# Swapping side chains on a minibinder for a LysR family regulator

The target is a LysR family transcriptional regulator from Actinomycetes, possibly just one domain of it.

Target sequence: MDTRKLKYFLAVVDHDGFNRAAEHLLIAQPSLSQTIASLEKDLGVPLFHRIGRRAILSEAGKELVGPARLVMRDLDAAQSAVQALRGVRSGRLDITTMPSPGI

Starting binder, 68 residues: SMTRAETRELLAEILARGATDDEKKLEKFKKEMKEAKKTAKSEDEAVEKIMILLVLFLEEVEEEDNNN

The two are predicted to dock like this:
Amino acid sequence: MDTRKLKYFLAVVDHDGFNRAAEHLLIAQPSLSQTIASLEKDLGVPLFHRIGRRAILSEAGKELVGPARLVMRDLDAAQSAVQALRGVRSGRLDITTMPSPGI
Amino acid sequence: SMTRAETRELLAEILARGATDDEKKLEKFKKEMKEAKKTAKSEDEAVEKIMILLVLFLEEVEEEDNNN
Repeated sequence: MDTRKLKYFLAVVDHDGFNRAAEHLLIAQPSLSQTIASLEKDLGVPLFHRIGRRAILSEAGKELVGPARLVMRDLDAAQSAVQALRGVRSGRLDITTMPSPGI
Repeated sequence: SMTRAETRELLAEILARGATDDEKKLEKFKKEMKEAKKTAKSEDEAVEKIMILLVLFLEEVEEEDNNN
């Protein structure tokens, strides 16, 4: 599952820059920059402004942080819920894996 | 100006487009998200339905890739 665009965006935010984020992710900085540029194109707005060597969150970037974190968290929860339902369907019954969907 | 469900729909579409170039599947997925928003009784329900739809879409794409 490819969640790279949001994962990389949050890494730039969390590590205060493209270079530090690339080091954390163990990838080349041009690859990180290219992925972020692709996300900006998808959204139709810049998420960062380059001022000198620093990357500053745009207003859209500031607004995206919260929703991006929630999507990543909720994706994990939804994956677990689907897998638990499929486990029950396959004849495996495990009360400890019963999801709390909509509840 | 965008609701939570609208924001979630946009981000879910971005993730789906990252997983496949199949425009027919993407259009079907987008219609399913619109229907989920329309029928949901709350923003929380809409968001939950969108996330379930996204997981099912991504797993279908992965299964097709693994079977090829």

Every structure and binding outcome here comes from computation, and none has been measured.

## Round 1: F29L

The binder's F29, in helix 2, has no steady contact with the target. Can you tell me whether predicted binding gets worse or better with F29L?

Much worse, most likely. The variant has no reliable placement on the target. Interface contacts cannot explain this, but the aromatic ring may support the binder's own fold.

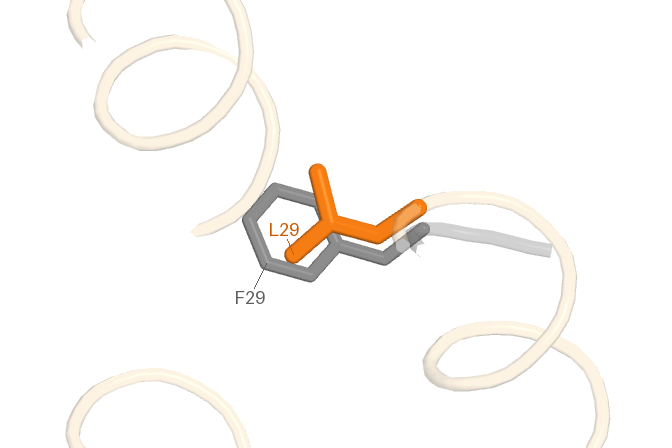
F29L, with no target residue near enough to draw; close-ups show old side chains in gray, new ones in orange and target residues in blue. Dashes in these pictures mark polar contacts in a single prediction; some don't hold up in repeat predictions, and the text doesn't count them.

## Round 2: L11R + L15F

In helix 1, L11 rests against the target's L64, P67 and V71, and L15 against its T3 and L6. Briefly: L11R + L15F and predicted binding?

The pair impairs it severely, leaving no dependable pose. A charge among nonpolar residues could be costly, and so could a bulky ring, but we cannot separate the two.

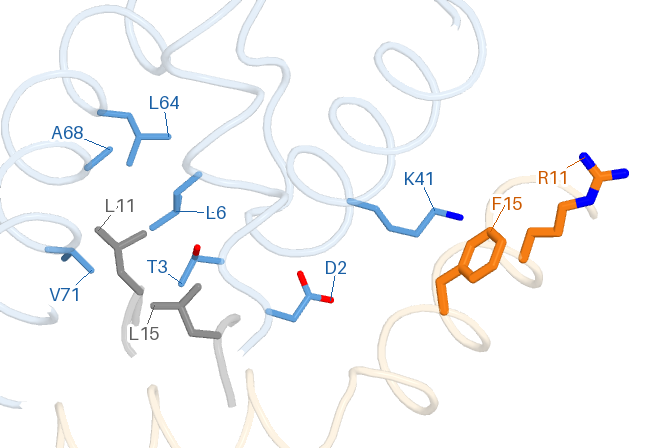
L11R + L15F overlaid on the earlier design's pose, with target residues including T3, L6, L64 and V71.

## Round 3: L10M

L10, also in helix 1, leans on the target's L43. If L10M went into the binder, would the modelled complex be more or less stable?

Less stable. M10 finds no steady partner, although the binder's E32, M51 and I52 newly touch the target's T96, V71 and I95, respectively. Branched leucine probably fits here better than flexible methionine.

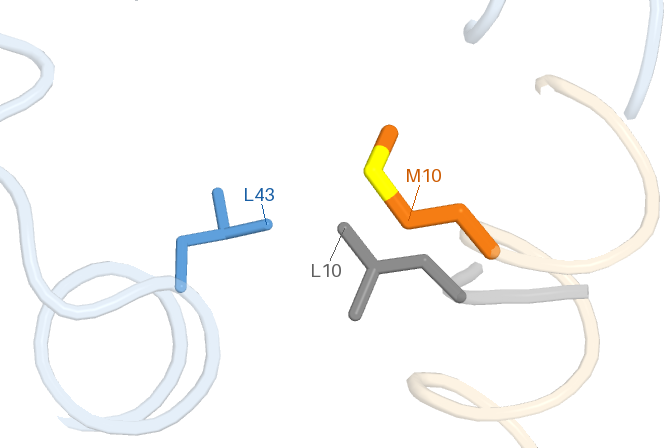
L10M beside the target's L43.

## Round 4: E59R

E59, in helix 3, forms a salt bridge with the target's R86. Is the E59R variant predicted to be a stronger or weaker binder than the running best?

Far weaker, with no convincing bound arrangement. Reversing the charge presumably turns attraction to R86 into repulsion.

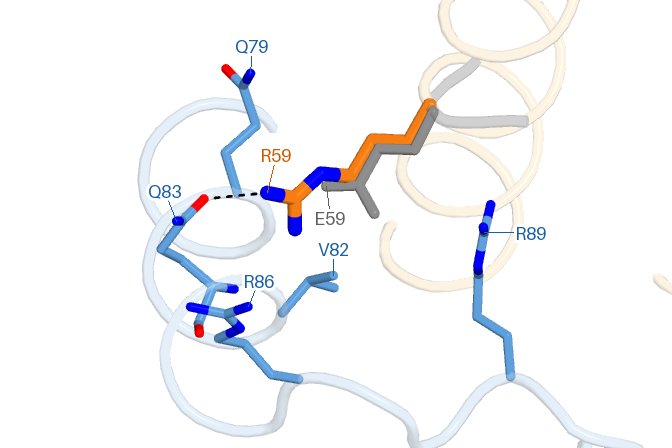
E59R with the target's Q79, V82, Q83, R86 and R89.

## Round 5: E48P

E48 lies in helix 3 without a lasting target contact. Is E48P worth synthesizing if my goal is tighter binding?

No, it is predicted to bind worse. P48 has no steady partner either. The binder's V55 reaches the target's M1, but its L10 leaves the target's L43. Proline lacks the backbone NH that helices use for hydrogen bonding, so it may distort this one.

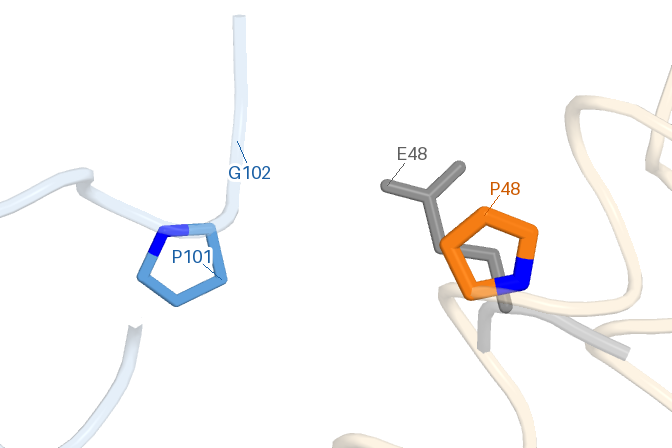
E48P near the target's P101 and G102.

## Round 6: E48N

Take the same unpartnered glutamate and make it asparagine. True or false: the E48N variant is predicted to bind less tightly than the running best.

False; computed binding is roughly equal, and we keep the starting design. N48 also makes no steady contact. The charge seems dispensable here, which suggests that proline's trouble lay in the backbone.

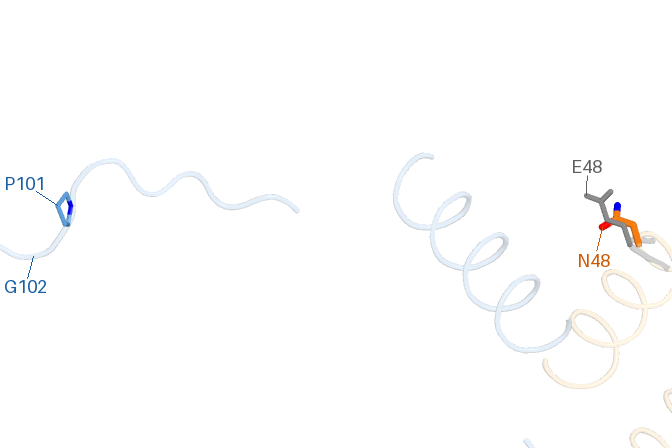
E48N near the target's P101 and G102.

## Round 7: L11W

Return to the binder's L11, nestled against the target's L64, P67 and V71. Does predicted binding get worse or better with L11W?

Better, most likely, and this becomes the running best. W11 contacts the target's L6, F9, L39, L64, P67 and A68, and hydrogen bonds to the backbone of L64. The large ring plausibly fills this nonpolar pocket more fully.

Elsewhere, the binder's T7 reaches the target's L64, while its T39 and E48 hydrogen bond to the target's T96 backbone and S100, respectively. Its L54 slips off the target's L75.

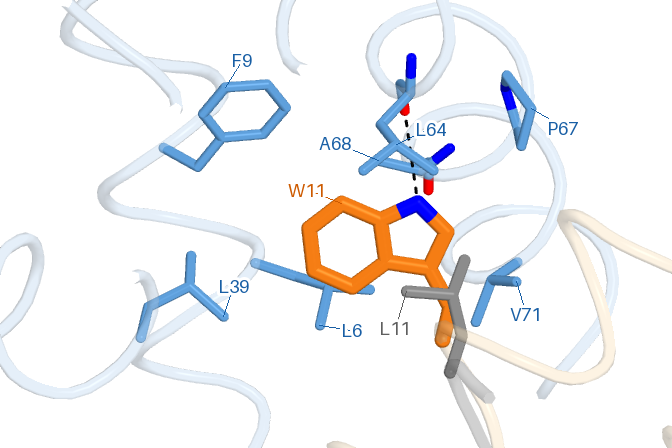
L11W among the target's L6, F9, L39, L64, P67, A68 and V71.

## Round 8: L15N

One helical turn along, the binder's L15 covers the target's T3 and L6. What does L15N do to predicted binding?

It impairs it badly, and no trustworthy pose emerges. Asparagine is shorter and polar, so it probably cannot replace leucine's nonpolar packing.

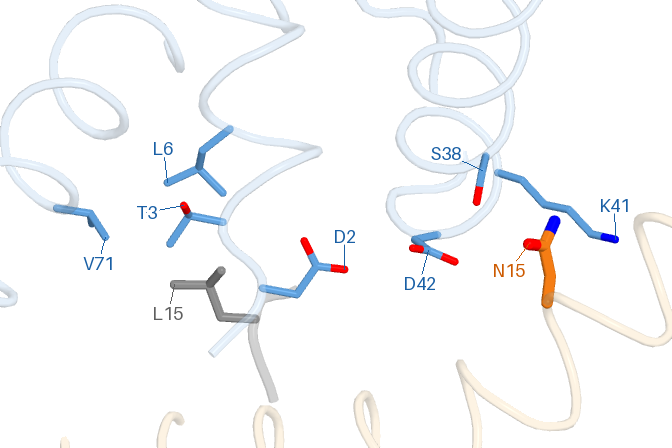
L15N overlaid on the earlier design's pose, with target residues including D2, T3, L6 and D42.

## Round 9: S1P

S1, in the binder's N-terminal loop, only grazes the target's E63. With S1P, would the modelled complex be more or less stable?

Less stable. P1 still just brushes E63, so the local contact explains little. Farther away, the binder's T39 and K49 lose hydrogen bonds to the target's T96 backbone, and its E48 loses one to S100.

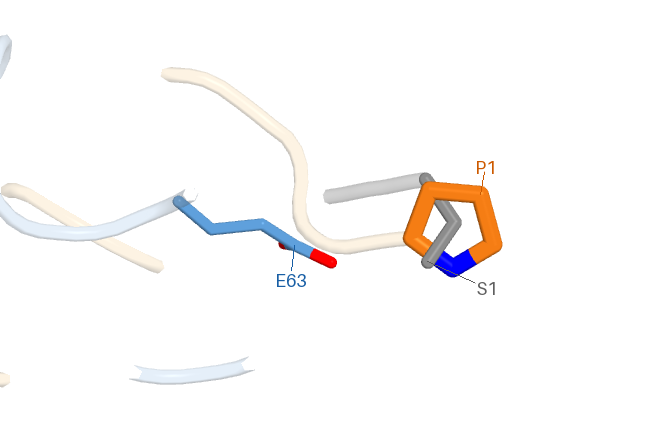
S1P beside the target's E63.

## Round 10: T7S

T7, in helix 1, sits against the target's L64 and P67. Should we expect T7S to make a stronger or weaker binder than the running best?

Much weaker, by the prediction. S7 keeps P67 but loses L64. The binder's W11 loses its hydrogen bond, and its I14 and E48 part from the target's D42 and I103. New packing of W11 on the target's V71 and of the binder's L54 on L75 does not compensate. Threonine's methyl group may help seat the helix.

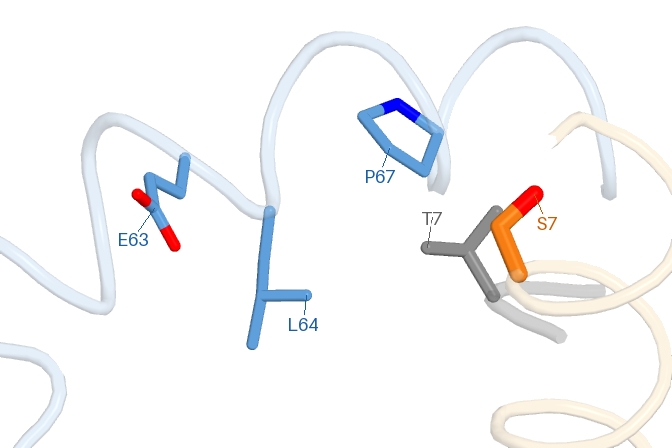
T7S with the target's E63, L64 and P67.

## Round 11: L58F

L58, in helix 3, touches the target's M1. Is L58F worth making if I want tighter binding?

Yes, likely worth it: predicted binding improves, and the swap joins L11W in the running best. F58 still meets M1, while the binder's E48 loses touch with the target's I103. No new partner explains the gain, but an aromatic face may suit methionine's sulfur-containing side chain.

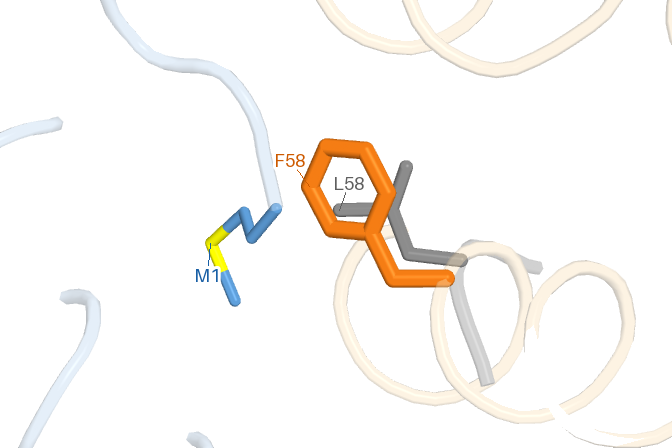
L58F against the target's M1.

## Round 12: G18D

G18, in helix 1, makes no steady target contact. True or false: the G18D variant is expected to bind less tightly than the running best.

True, it is predicted to bind less tightly. D18 packs against the target's K5 and forms a salt bridge with it, but also approaches the negative D2 and D42. The binder's T7, R8 and I14 lose their hold on the target's L64, V71 and D42, respectively. In this setting, repulsion and lost packing seem to outweigh the bridge.

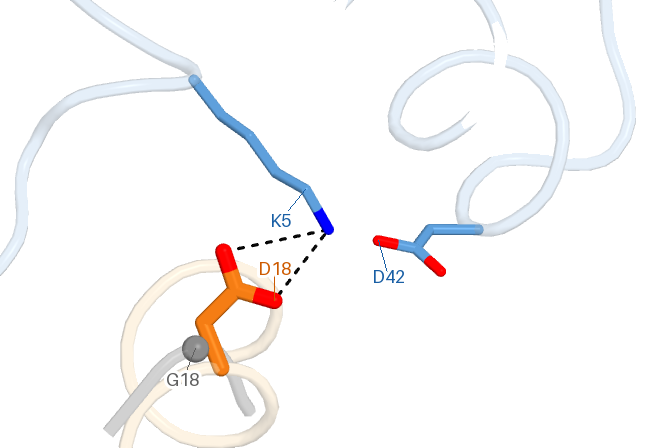
G18D with the target's K5 and D42.

## Round 13: R8H

R8, in helix 1, lies across the target's L70 and V71 and forms a salt bridge with D74. Can you tell me which way predicted binding moves with R8H?

It most likely gets better, and we carry R8H forward. H8 keeps the packing and hydrogen bonds to D74. The binder's R4 takes over the salt bridge, despite nearing the target's positive R73, and the binder's V47 also meets D74. Compact histidine may leave room for these partners.

That apparently outweighs some losses: the binder's T7 and I14 leave the target's L64 and D42, and W11 gives up its hydrogen bond.

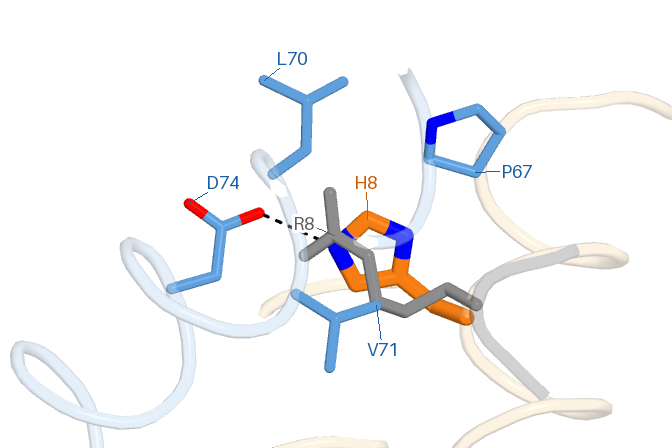
R8H with the target's P67, L70, V71 and D74.

## Round 14: G18K

The binder's G18 now lightly brushes the target's K5. In brief: G18K and computed binding?

It impairs it. K18 comes close to the target's R4, a like charge, and the binder's own R4 moves away from the target's D74 and R73, losing its salt bridge. A positive side chain probably sits poorly beside the target's R4 and K5.

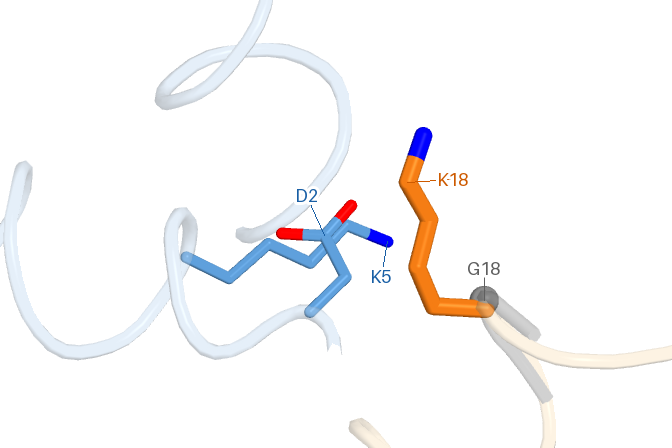
G18K near the target's D2 and K5.

## Round 15: H8Y

The binder's H8 packs against the target's L70 and V71 and hydrogen bonds to D74. If H8Y went in, would the predicted complex be more or less stable?

Less stable. Y8 keeps all of those contacts, and the binder's L10 and I14 pick up the target's L64 and D42. But the binder's R4 and V47 both leave D74. Tyrosine, long like arginine, may crowd them out.

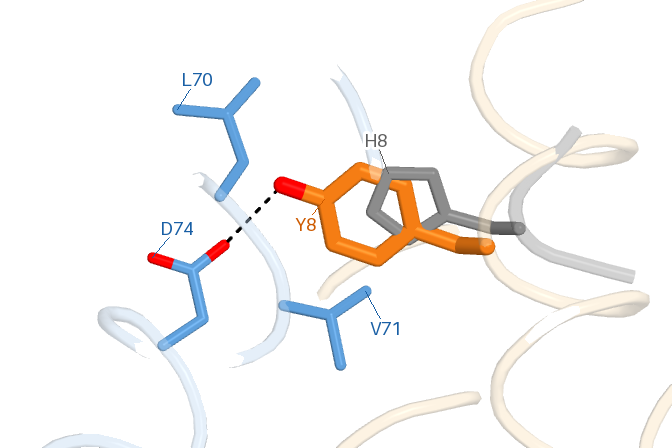
H8Y with the target's L70, V71 and D74.

## Round 16: W11L + G18D

The binder's W11 currently contacts the target's L6, F9, L39, P67, A68 and V71, while G18 skims its K5. Is W11L + G18D predicted to bind more strongly or more weakly than the running best?

More strongly, and both swaps stay. L11 packs against the target's L6, L64, P67 and V71. D18 again packs and forms a salt bridge with K5, still near D2 but no longer close to D42. The binder's I14 regains D42, while its L10 and I52 lose the target's L43 and A78.

Leucine may let the helix settle where aspartate fits better. However, neither swap was tried alone on this background, which has gained R8H since round 12, so neither earns separate credit.

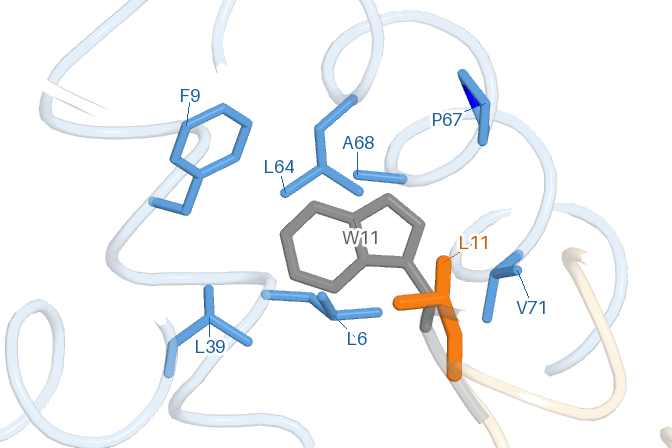
W11L among the target's L6, F9, L39, L64, P67, A68 and V71.

## What the target wants

The overall best differs from the start by R8H + G18D + L58F. It is predicted to bind far better, with a confidently modelled interface.

Final sequence: SMTRAETHELLAEILARDATDDEKKLEKFKKEMKEAKKTAKSEDEAVEKIMILLVLFFEEVEEEDNNN

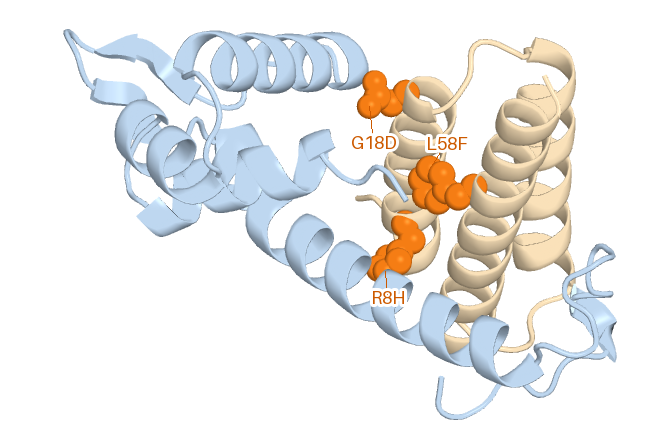
The final complex, with the target in pale blue, the binder in pale orange and side chains that differ from the start as orange spheres.

The predictions favor a nonpolar core supplied by two binder helices. In helix 1, L11 occupies the pocket around the target's L6, L64, P67 and V71, where tryptophan also served well in an earlier setting. I14 covers the target's L39, D42 and L43, and L15 its T3 and L6. In helix 3, M51, L54 and V55 line the target's surface from V71 to V82, and position 58 prefers phenylalanine to leucine against M1.

Around that core, they favor histidine at binder position 8, sharing the target's D74 with the binder's R4 and V47. Aspartate at 18 pairs with the target's K5, but was favored only alongside L11 and H8.

They disfavor asparagine at 15, arginine at 11 combined with phenylalanine at 15, positive charge at 18 or 59, tyrosine at 8, and proline at 1 or 48. They also favor retaining the binder's T7, L10 and F29, although none is among the final design's steady contacts.